# A nanobody against an exo-beta-D-glucosaminidase Ig-fold domain

The target was the exo-beta-D-glucosaminidase Ig-fold domain-containing protein from an unclassified Streptomyces.

Target sequence: MRSLGGLPDARLTVTALGRTRKGDREEARVRVGNRGRAVAAMTRLSLREARGGDRVLPTLYSDNYLWLLPGESRTVTLFWPRTAAHAGLTVRAEPFNGSPVSAGA

Starting nanobody, numbered sequentially: QVQLAETGGGLVQPGGARTLSCAASESIDSFNYMGWYRQAPGKPRELVAEISSDGEKRYGDSLKGRFTISRDNAANTVNLQMNNLAPEDTALYYCNAERIYSDRQYNYWGQGTQVTVSS

This is the structural model for those sequences.
């Protein structure tokens, strides 16, 4: 069985699909895509403030630590409490095997 | 600032065909990917098709075989040929372009063009 450290680097993208307000919480949908030829292993998603990069906590994810085959994409829903109006937010996708990518939520 | 302009929407009967075109204010080669998304009222935006600068194409799961994306470098457009249209294809169709610099992805969107499929 091959170790995860032997995987080639994945290439990921994140595309914001829209944000909505649900009561006292914000909701965002993102498409996480694997554009490379390697599996993207244990891809961690995190919602972050665009300024400074700090995580927005608490944040709930409909799915996380994704395993994406080459060419596969997955839509994930993020939920977090409304806090300050409208600081820029990003979603960071970080695979075990490759460089992270961040995009606006 | 990047600008994307969609054309080709309109009213079409079921079974019909339509070609959407997206013109960009920069060379389409300057983006890693360009593509089409759609959104029906009250529904989330979803991928329709995307194409890389190298010509690699990918399609949304529900569209199998009916839609074709292509690049026209001479016209500086990315085009979506839609065939055998059905009422569930009724949506606002958006052009998207993406560029990645370092670890930051930038996405650009057009204003959308409406496609309405009705009998």
């Amino acid at each position: 069985m091959r170790s995860l450290g032997g995987l080639p680097d994945a290439r990921l993208t994140v595309t914001a699909l829209g944000r909505t307000r649900k009561g006292d919480r914000e909701e965002a949908r993102v498409r996480v895509g694997n554009r490379g030829r390697a599996v993207a292993a244990m891809t961690r998603l995190s919602l972050r403030e665009a300024r400074g990069g700090d995580r927005v906590l608490p944040t709930l994810y409909s799915d996380n630590y994704l395993w994406l085959l080459p060419g596969e994409s997955r839509t994930v829903t993020l939920f977090w409490p409304r806090t300050a109006a409208h600081a820029g937010l990003t979603v960071r996708a970080e695979p075990f095997n490759g460089s992270p990518v961040s995009a606006g939520a | 600032q990047v600008q994307l302009a969609e054309t080709g929407g309109g009213l079409v009967q079921p079974g019909g065909a339509r070609t959407l075109s997206c013109a960009a204010s920069e060379s389409i080669d300057s983006f890693n990917y360009m593509g089409w998304y759609r959104q029906a009222p009250g529904k989330p935006r979803e991928l329709v098709a995307e194409i890389s600068s190298d010509g690699e194409k990918r399609y949304g799961d529900s569209l199998k075989g009916r839609f074709t994306i292509s690049r026209d470098n001479a016209a500086n457009t990315v085009n979506l040929q839609m065939n055998n249209l059905a009422p569930e294809d009724t949506a606002l169709y958006y052009c998207n372009a993406e560029r990645i610099y370092s670890d930051r992805q930038y996405n650009y969107w057009g204003q959308g063009t409406q496609v309405t499929v009705s009998s």

Every structure and binding outcome described here was computed rather than measured.

## Y33F

The mutation Y33F, in the nanobody's CDR1, was predicted to be damaging. Phenylalanine rested against target R35 just as tyrosine had, while farther away, binder R104 lost its hydrogen bond to the backbone of target S102. The local contacts did not explain why the hydroxyl mattered, and the starting sequence remained the working design.

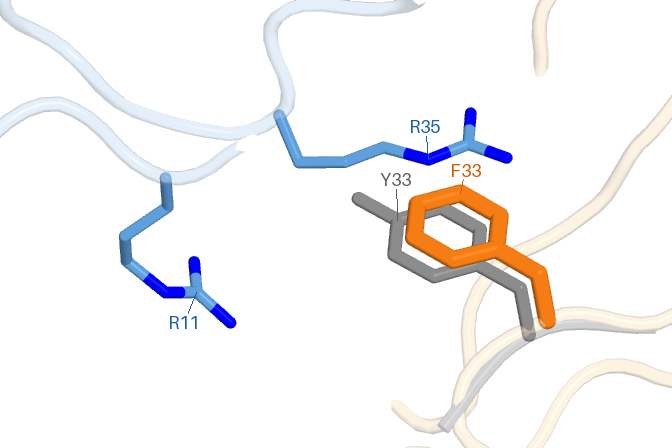
Y33F beside target R11 and R35, with the old side chain in gray, the new one in orange and target residues in blue. Dashes in these pictures mark polar contacts in a single prediction; a bond that most other predictions lack is treated as absent in the text.

## E50Y, D103L and R104Y

Combining E50Y in CDR2 with D103L and R104Y in CDR3 was predicted to be severely damaging. Binder E50 had formed salt bridges with target R31 and R35, while binder D103 and R104 had hydrogen-bonded to the backbone of target S102. The variant could not be placed reliably on the target, and no single mutation could be blamed.

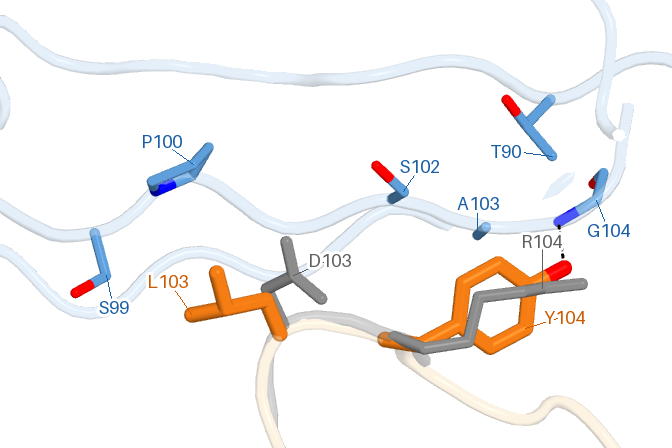
R104Y and D103L near target P100, S102, A103 and G104.

## D103M

On its own, D103M was predicted to be highly damaging. Binder D103 had paired backbone to backbone with target S102, a bond that methionine could also make in principle. Yet no dependable binding geometry emerged, so the side chain may have mattered indirectly, through the shape of CDR3.

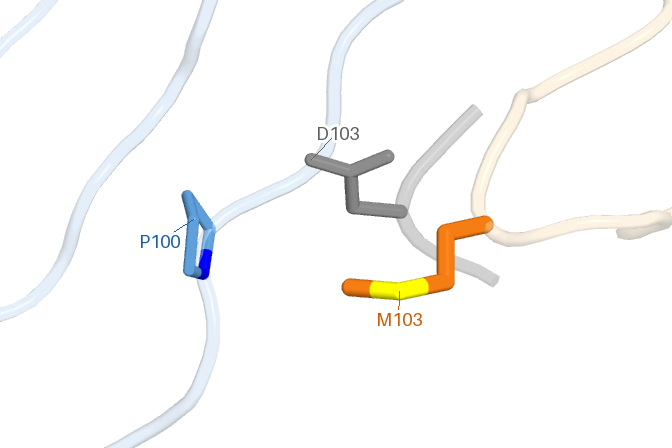
D103M, superimposed on the working design's pose, near target P100.

## D103L

Leucine at the same position, D103L, was also predicted to do heavy damage. The backbone pairing with target S102 gave way to an uncertain placement. This mutation alone was therefore enough to produce a setback like that of the earlier triple variant, leaving the effects of its companions unknown.

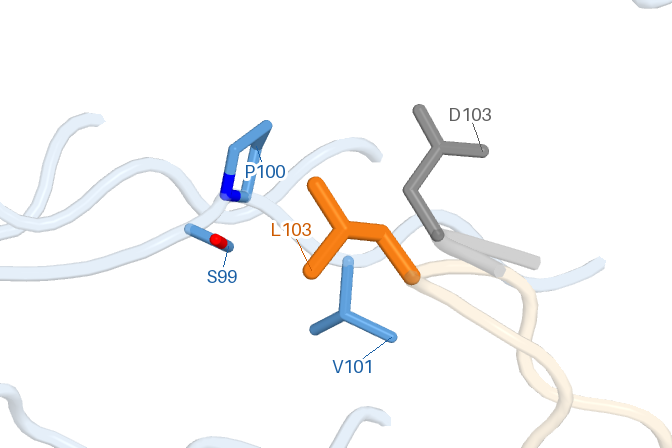
D103L, overlaid on the working design's pose, beside target S99, P100 and V101.

## D103L, Q105Y and N107Q

Together, the CDR3 mutations D103L, Q105Y and N107Q were predicted to be very damaging. Binder Q105 had lain against target T13, V14 and A103, and both it and binder N107 had hydrogen-bonded to the backbone of target V14. No credible complex remained. Since D103L did that unaided, the result said little about the other mutations.

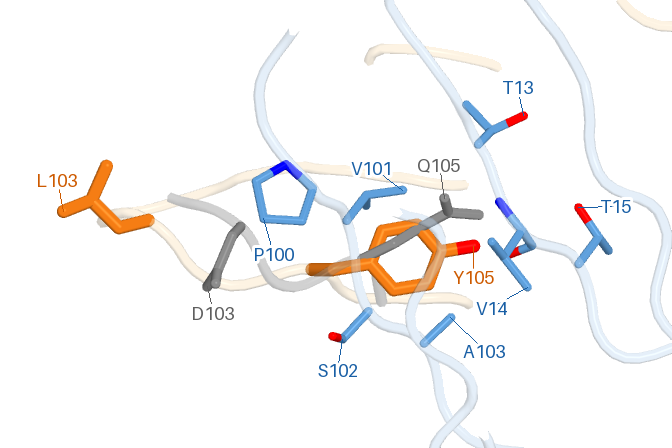
Q105Y and D103L, laid onto the working design's pose, near target T13 to T15 and P100 to A103.

## E50R, D103Y and R104D

Severe damage was predicted for E50R, D103Y and R104D, and the nanobody's position became uncertain. E50R put a positive charge where an acid had paired with target R31 and R35, so repulsion was plausible. The other mutations, however, altered the loop that met target S102, and their effects could not be separated.

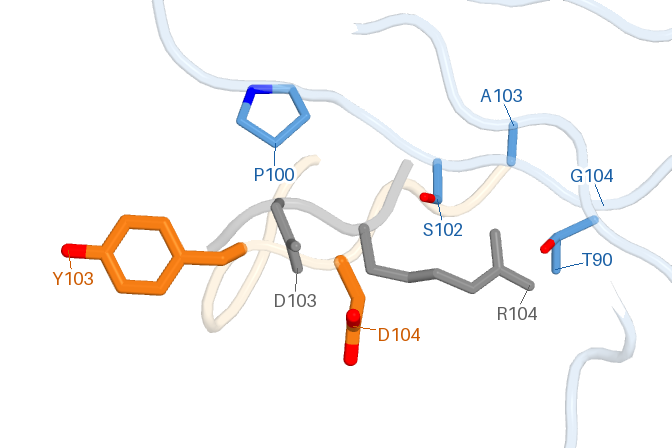
R104D and D103Y, in the working design's pose, near target P100, S102, A103 and G104.

## D103W

D103W was predicted to be strongly damaging. With tryptophan replacing the aspartate that had paired with the backbone of target S102, the model found no convincing arrangement. In this loop sequence, a large hydrophobic residue at binder position 103 seemed hard to accommodate.

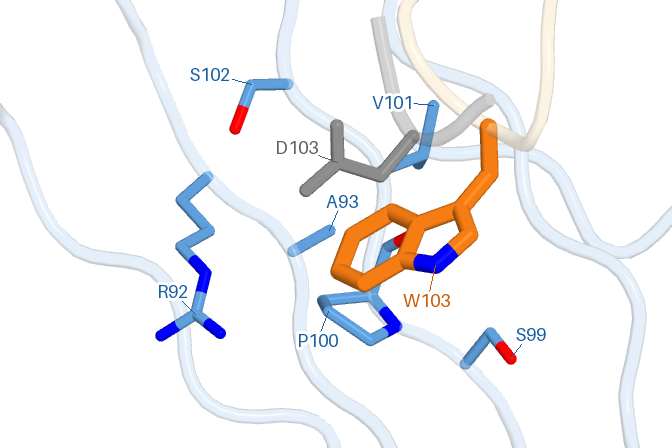
D103W, superimposed on the working design's pose, near target R92, A93 and S99 to S102.

## E98S

For E98S, in CDR3, the prediction was again heavily damaging. Binder E98 had touched target T13 and formed a salt bridge with target R35. Serine, short and neutral, left the complex poorly defined, suggesting that this arginine-rich face needed the glutamate's charge, its reach or both.

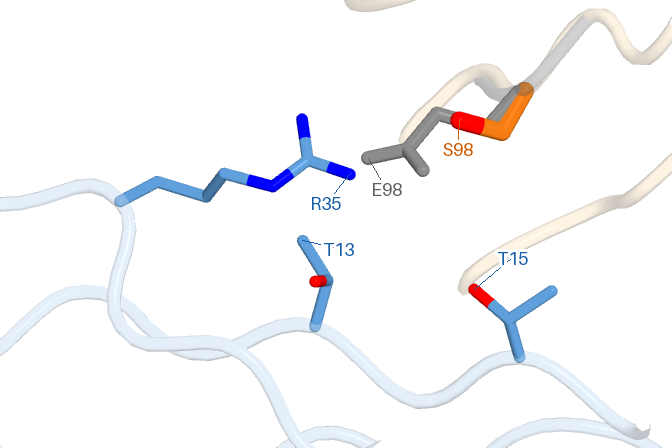
E98S, overlaid on the working design's pose, with target T13, T15 and R35.

## Y33D, E98Y and R104D

The variant carrying Y33D, E98Y and R104D was predicted to be badly damaged. It gave up both the ring and the glutamate that had met target R35, and reversed the charge beside target S102 and A103. Its placement was unreliable. Losing binder E98 was a plausible cause, though not an isolated one.

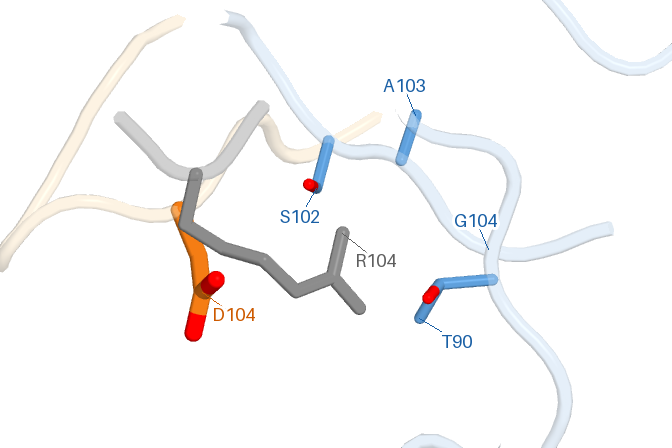
R104D, laid onto the working design's pose, near target T90, S102, A103 and G104.

## Q105L

Q105L alone was predicted to be severely damaging. The binder's glutamine had combined close packing with a hydrogen bond to the backbone of target V14. Leucine's side chain cannot make that bond, which may be part of why no trustworthy complex was found.

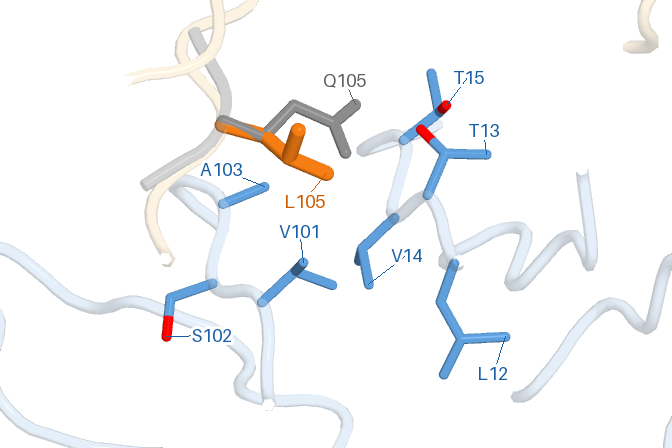
Q105L among target L12 to T15 and V101 to A103.

## Y33V, E98Q and D103T

A large damaging effect was predicted for Y33V, E98Q and D103T. These mutations removed the ring against target R35, neutralized the acid paired with it and put a branched residue opposite target S102. The binding mode was unresolved, so the cost of neutralizing binder E98 could not be judged separately.

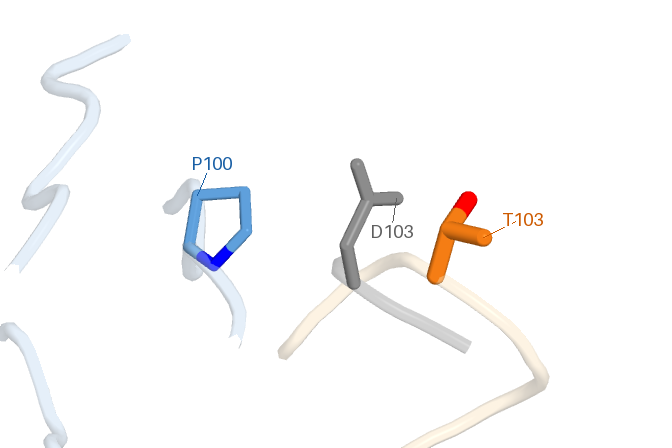
D103T, in the working design's pose, near target P100.

## D103M, R104V and Q105M

The trio D103M, R104V and Q105M was predicted to be damaging, though less so than D103M alone. Binder M103 touched target S99 and kept the backbone pairing with target S102, so the effect of methionine there apparently depended on its neighbors.

Binder V104 only grazed target S102. Binder M105 still lay against target T13 and V14 but lacked glutamine's hydrogen bond to the latter. Binder E98 and N107 gained contacts with target T15, while binder R58 came close to the like-charged target R35.

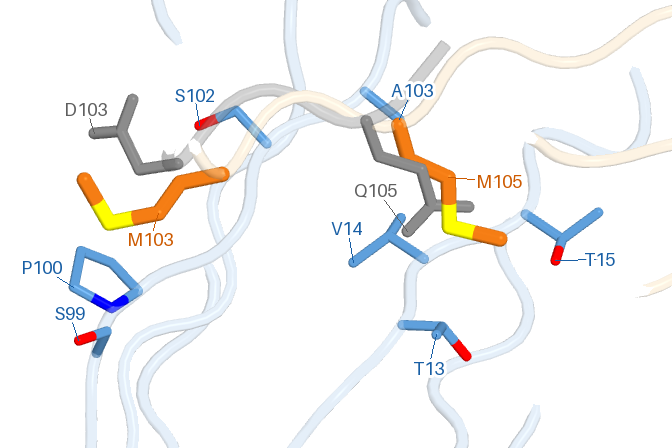
Q105M and D103M with target T13 to T15, S99, P100, S102 and A103.

## Q105F

Q105F was predicted to be very damaging, with no well-defined complex. Like leucine and methionine, phenylalanine could not replace the glutamine's side-chain hydrogen bond to the backbone of target V14. The site appeared to need more than hydrophobic bulk.

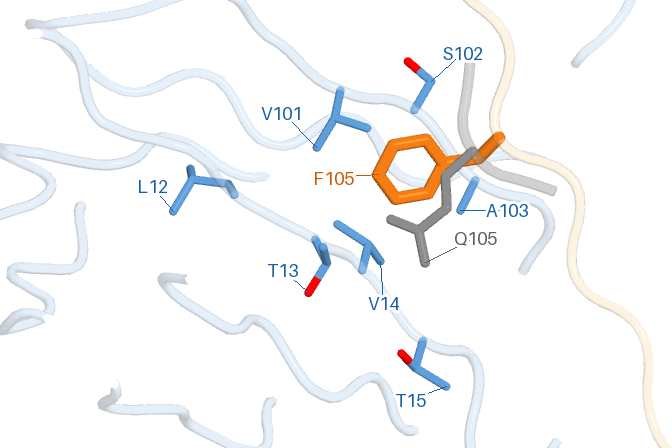
Q105F, superimposed on the working design's pose, among target L12 to T15 and V101 to A103.

## E50D, E98D and R104K

Although E50D, E98D and R104K preserved every charge, they were predicted to be highly damaging. Binder D50 kept the salt bridge to target R35 but lost that to R31. Binder D98 hardly reached target T13 or R35, and binder K104 only brushed target S102.

Elsewhere, binder Y37 lost its hydrogen bond to target R31, and binder R58 shifted from target G71 toward R35. Side-chain length seemed to matter as well as charge, although the mutations were not tested separately.

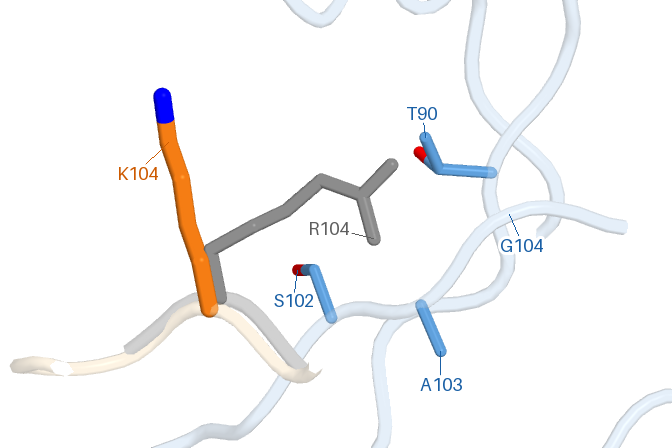
R104K near target T90, S102, A103 and G104.

## R104Y

By itself, R104Y was predicted to be advantageous. Tyrosine kept the arginine's packing against target S102 and A103, and exchanged its hydrogen bond to the backbone of target S102 for one to the backbone of target G104. A flat ring with a polar tip plausibly suited these small residues.

Binder Y33 also gained contact with target T13, and binder E98 a hydrogen bond to target T15, while binder Q105 no longer touched target A103. This variant became the working design.

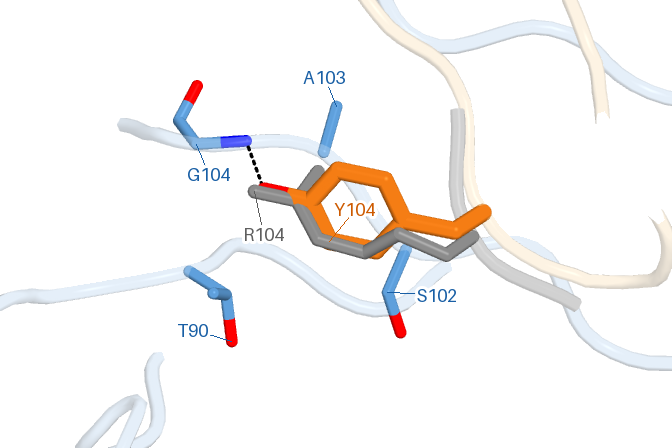
R104Y beside target T90, S102, A103 and G104.

## R58F, Y101R and D103G

Added to that design, R58F, Y101R and D103G were predicted to be advantageous. In CDR2, binder R58 had by now been lying against target R35 and G71. Phenylalanine kept those contacts without the like charge, probably relieving repulsion. Binder G103 preserved the backbone pairing with target S102, and neither residue at binder position 101 touched the target consistently.

Binder E98 switched its salt bridge from target R35 to R31, and binder Q105 gained a hydrogen bond to target T15. No mutation could be credited individually, and all three entered the working design.

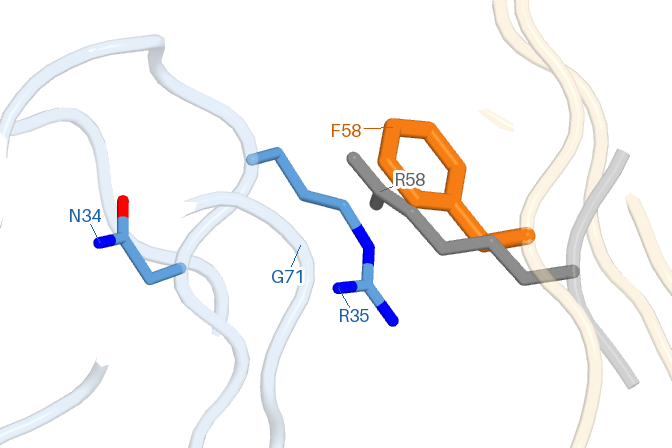
R58F with target N34, R35 and G71.

## E50T

E50T was predicted to be damaging. Binder E50 had bridged target R31 and R35, whereas the shorter, neutral threonine made only a glancing contact with R35. The lost charge pairing likely explained the decline, and the working design kept its glutamate.

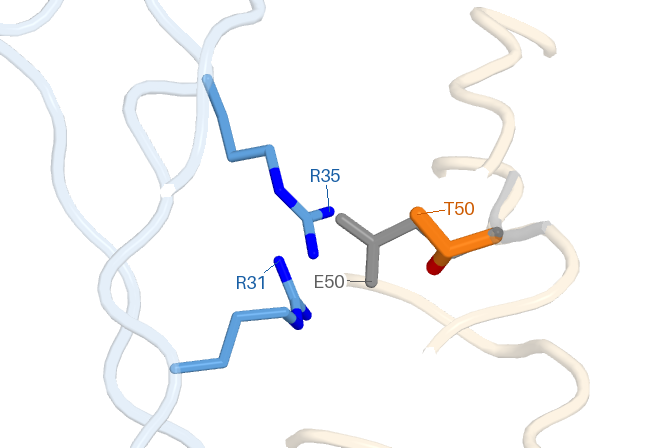
E50T facing target R31 and R35.

## The resulting design and what the target wanted

The best design carried R58F, Y101R, D103G and R104Y. It was predicted to be far better than the start, with a confidently modelled interface.

Final sequence: QVQLAETGGGLVQPGGARTLSCAASESIDSFNYMGWYRQAPGKPRELVAEISSDGEKFYGDSLKGRFTISRDNAANTVNLQMNNLAPEDTALYYCNAERIRSGYQYNYWGQGTQVTVSS

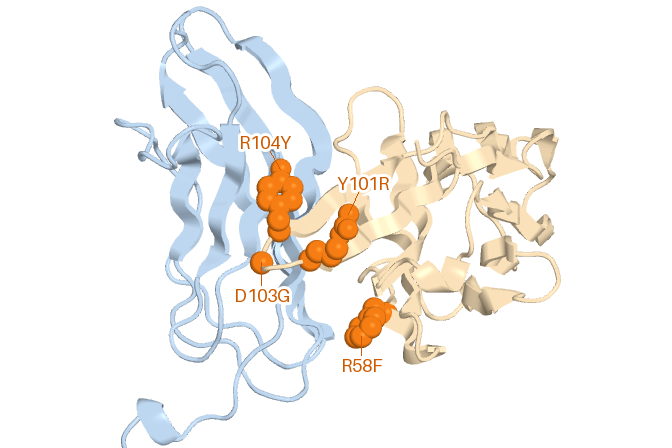
The whole final complex, with the target in pale blue, the binder in pale orange and the side chains that differ from the start as orange spheres.

Opposite target R31 and R35, the predictions favored full-length glutamates at binder positions 50 and 98, and probably a neutral ring at 58. They preferred tyrosine to phenylalanine at binder position 33, which in the final model hydrogen-bonded to target R11. Framework residues Y37, P44, L47 and W109, never varied, added packing against target T15, L17, R29 and R31.

Along the target's exposed strand backbone, the predictions favored hydrogen bonding from CDR3: glutamine at binder position 105, supported by N107, against target V14 and T15, and tyrosine at 104 reaching target G104. Binder position 103 paired with target S102 through its backbone, with aspartate or glycine in the preferred designs.

The predictions argued against shortening or neutralizing the glutamates, placing a positive charge beside target R35, and putting bulky hydrophobic side chains at binder positions 103 or 105.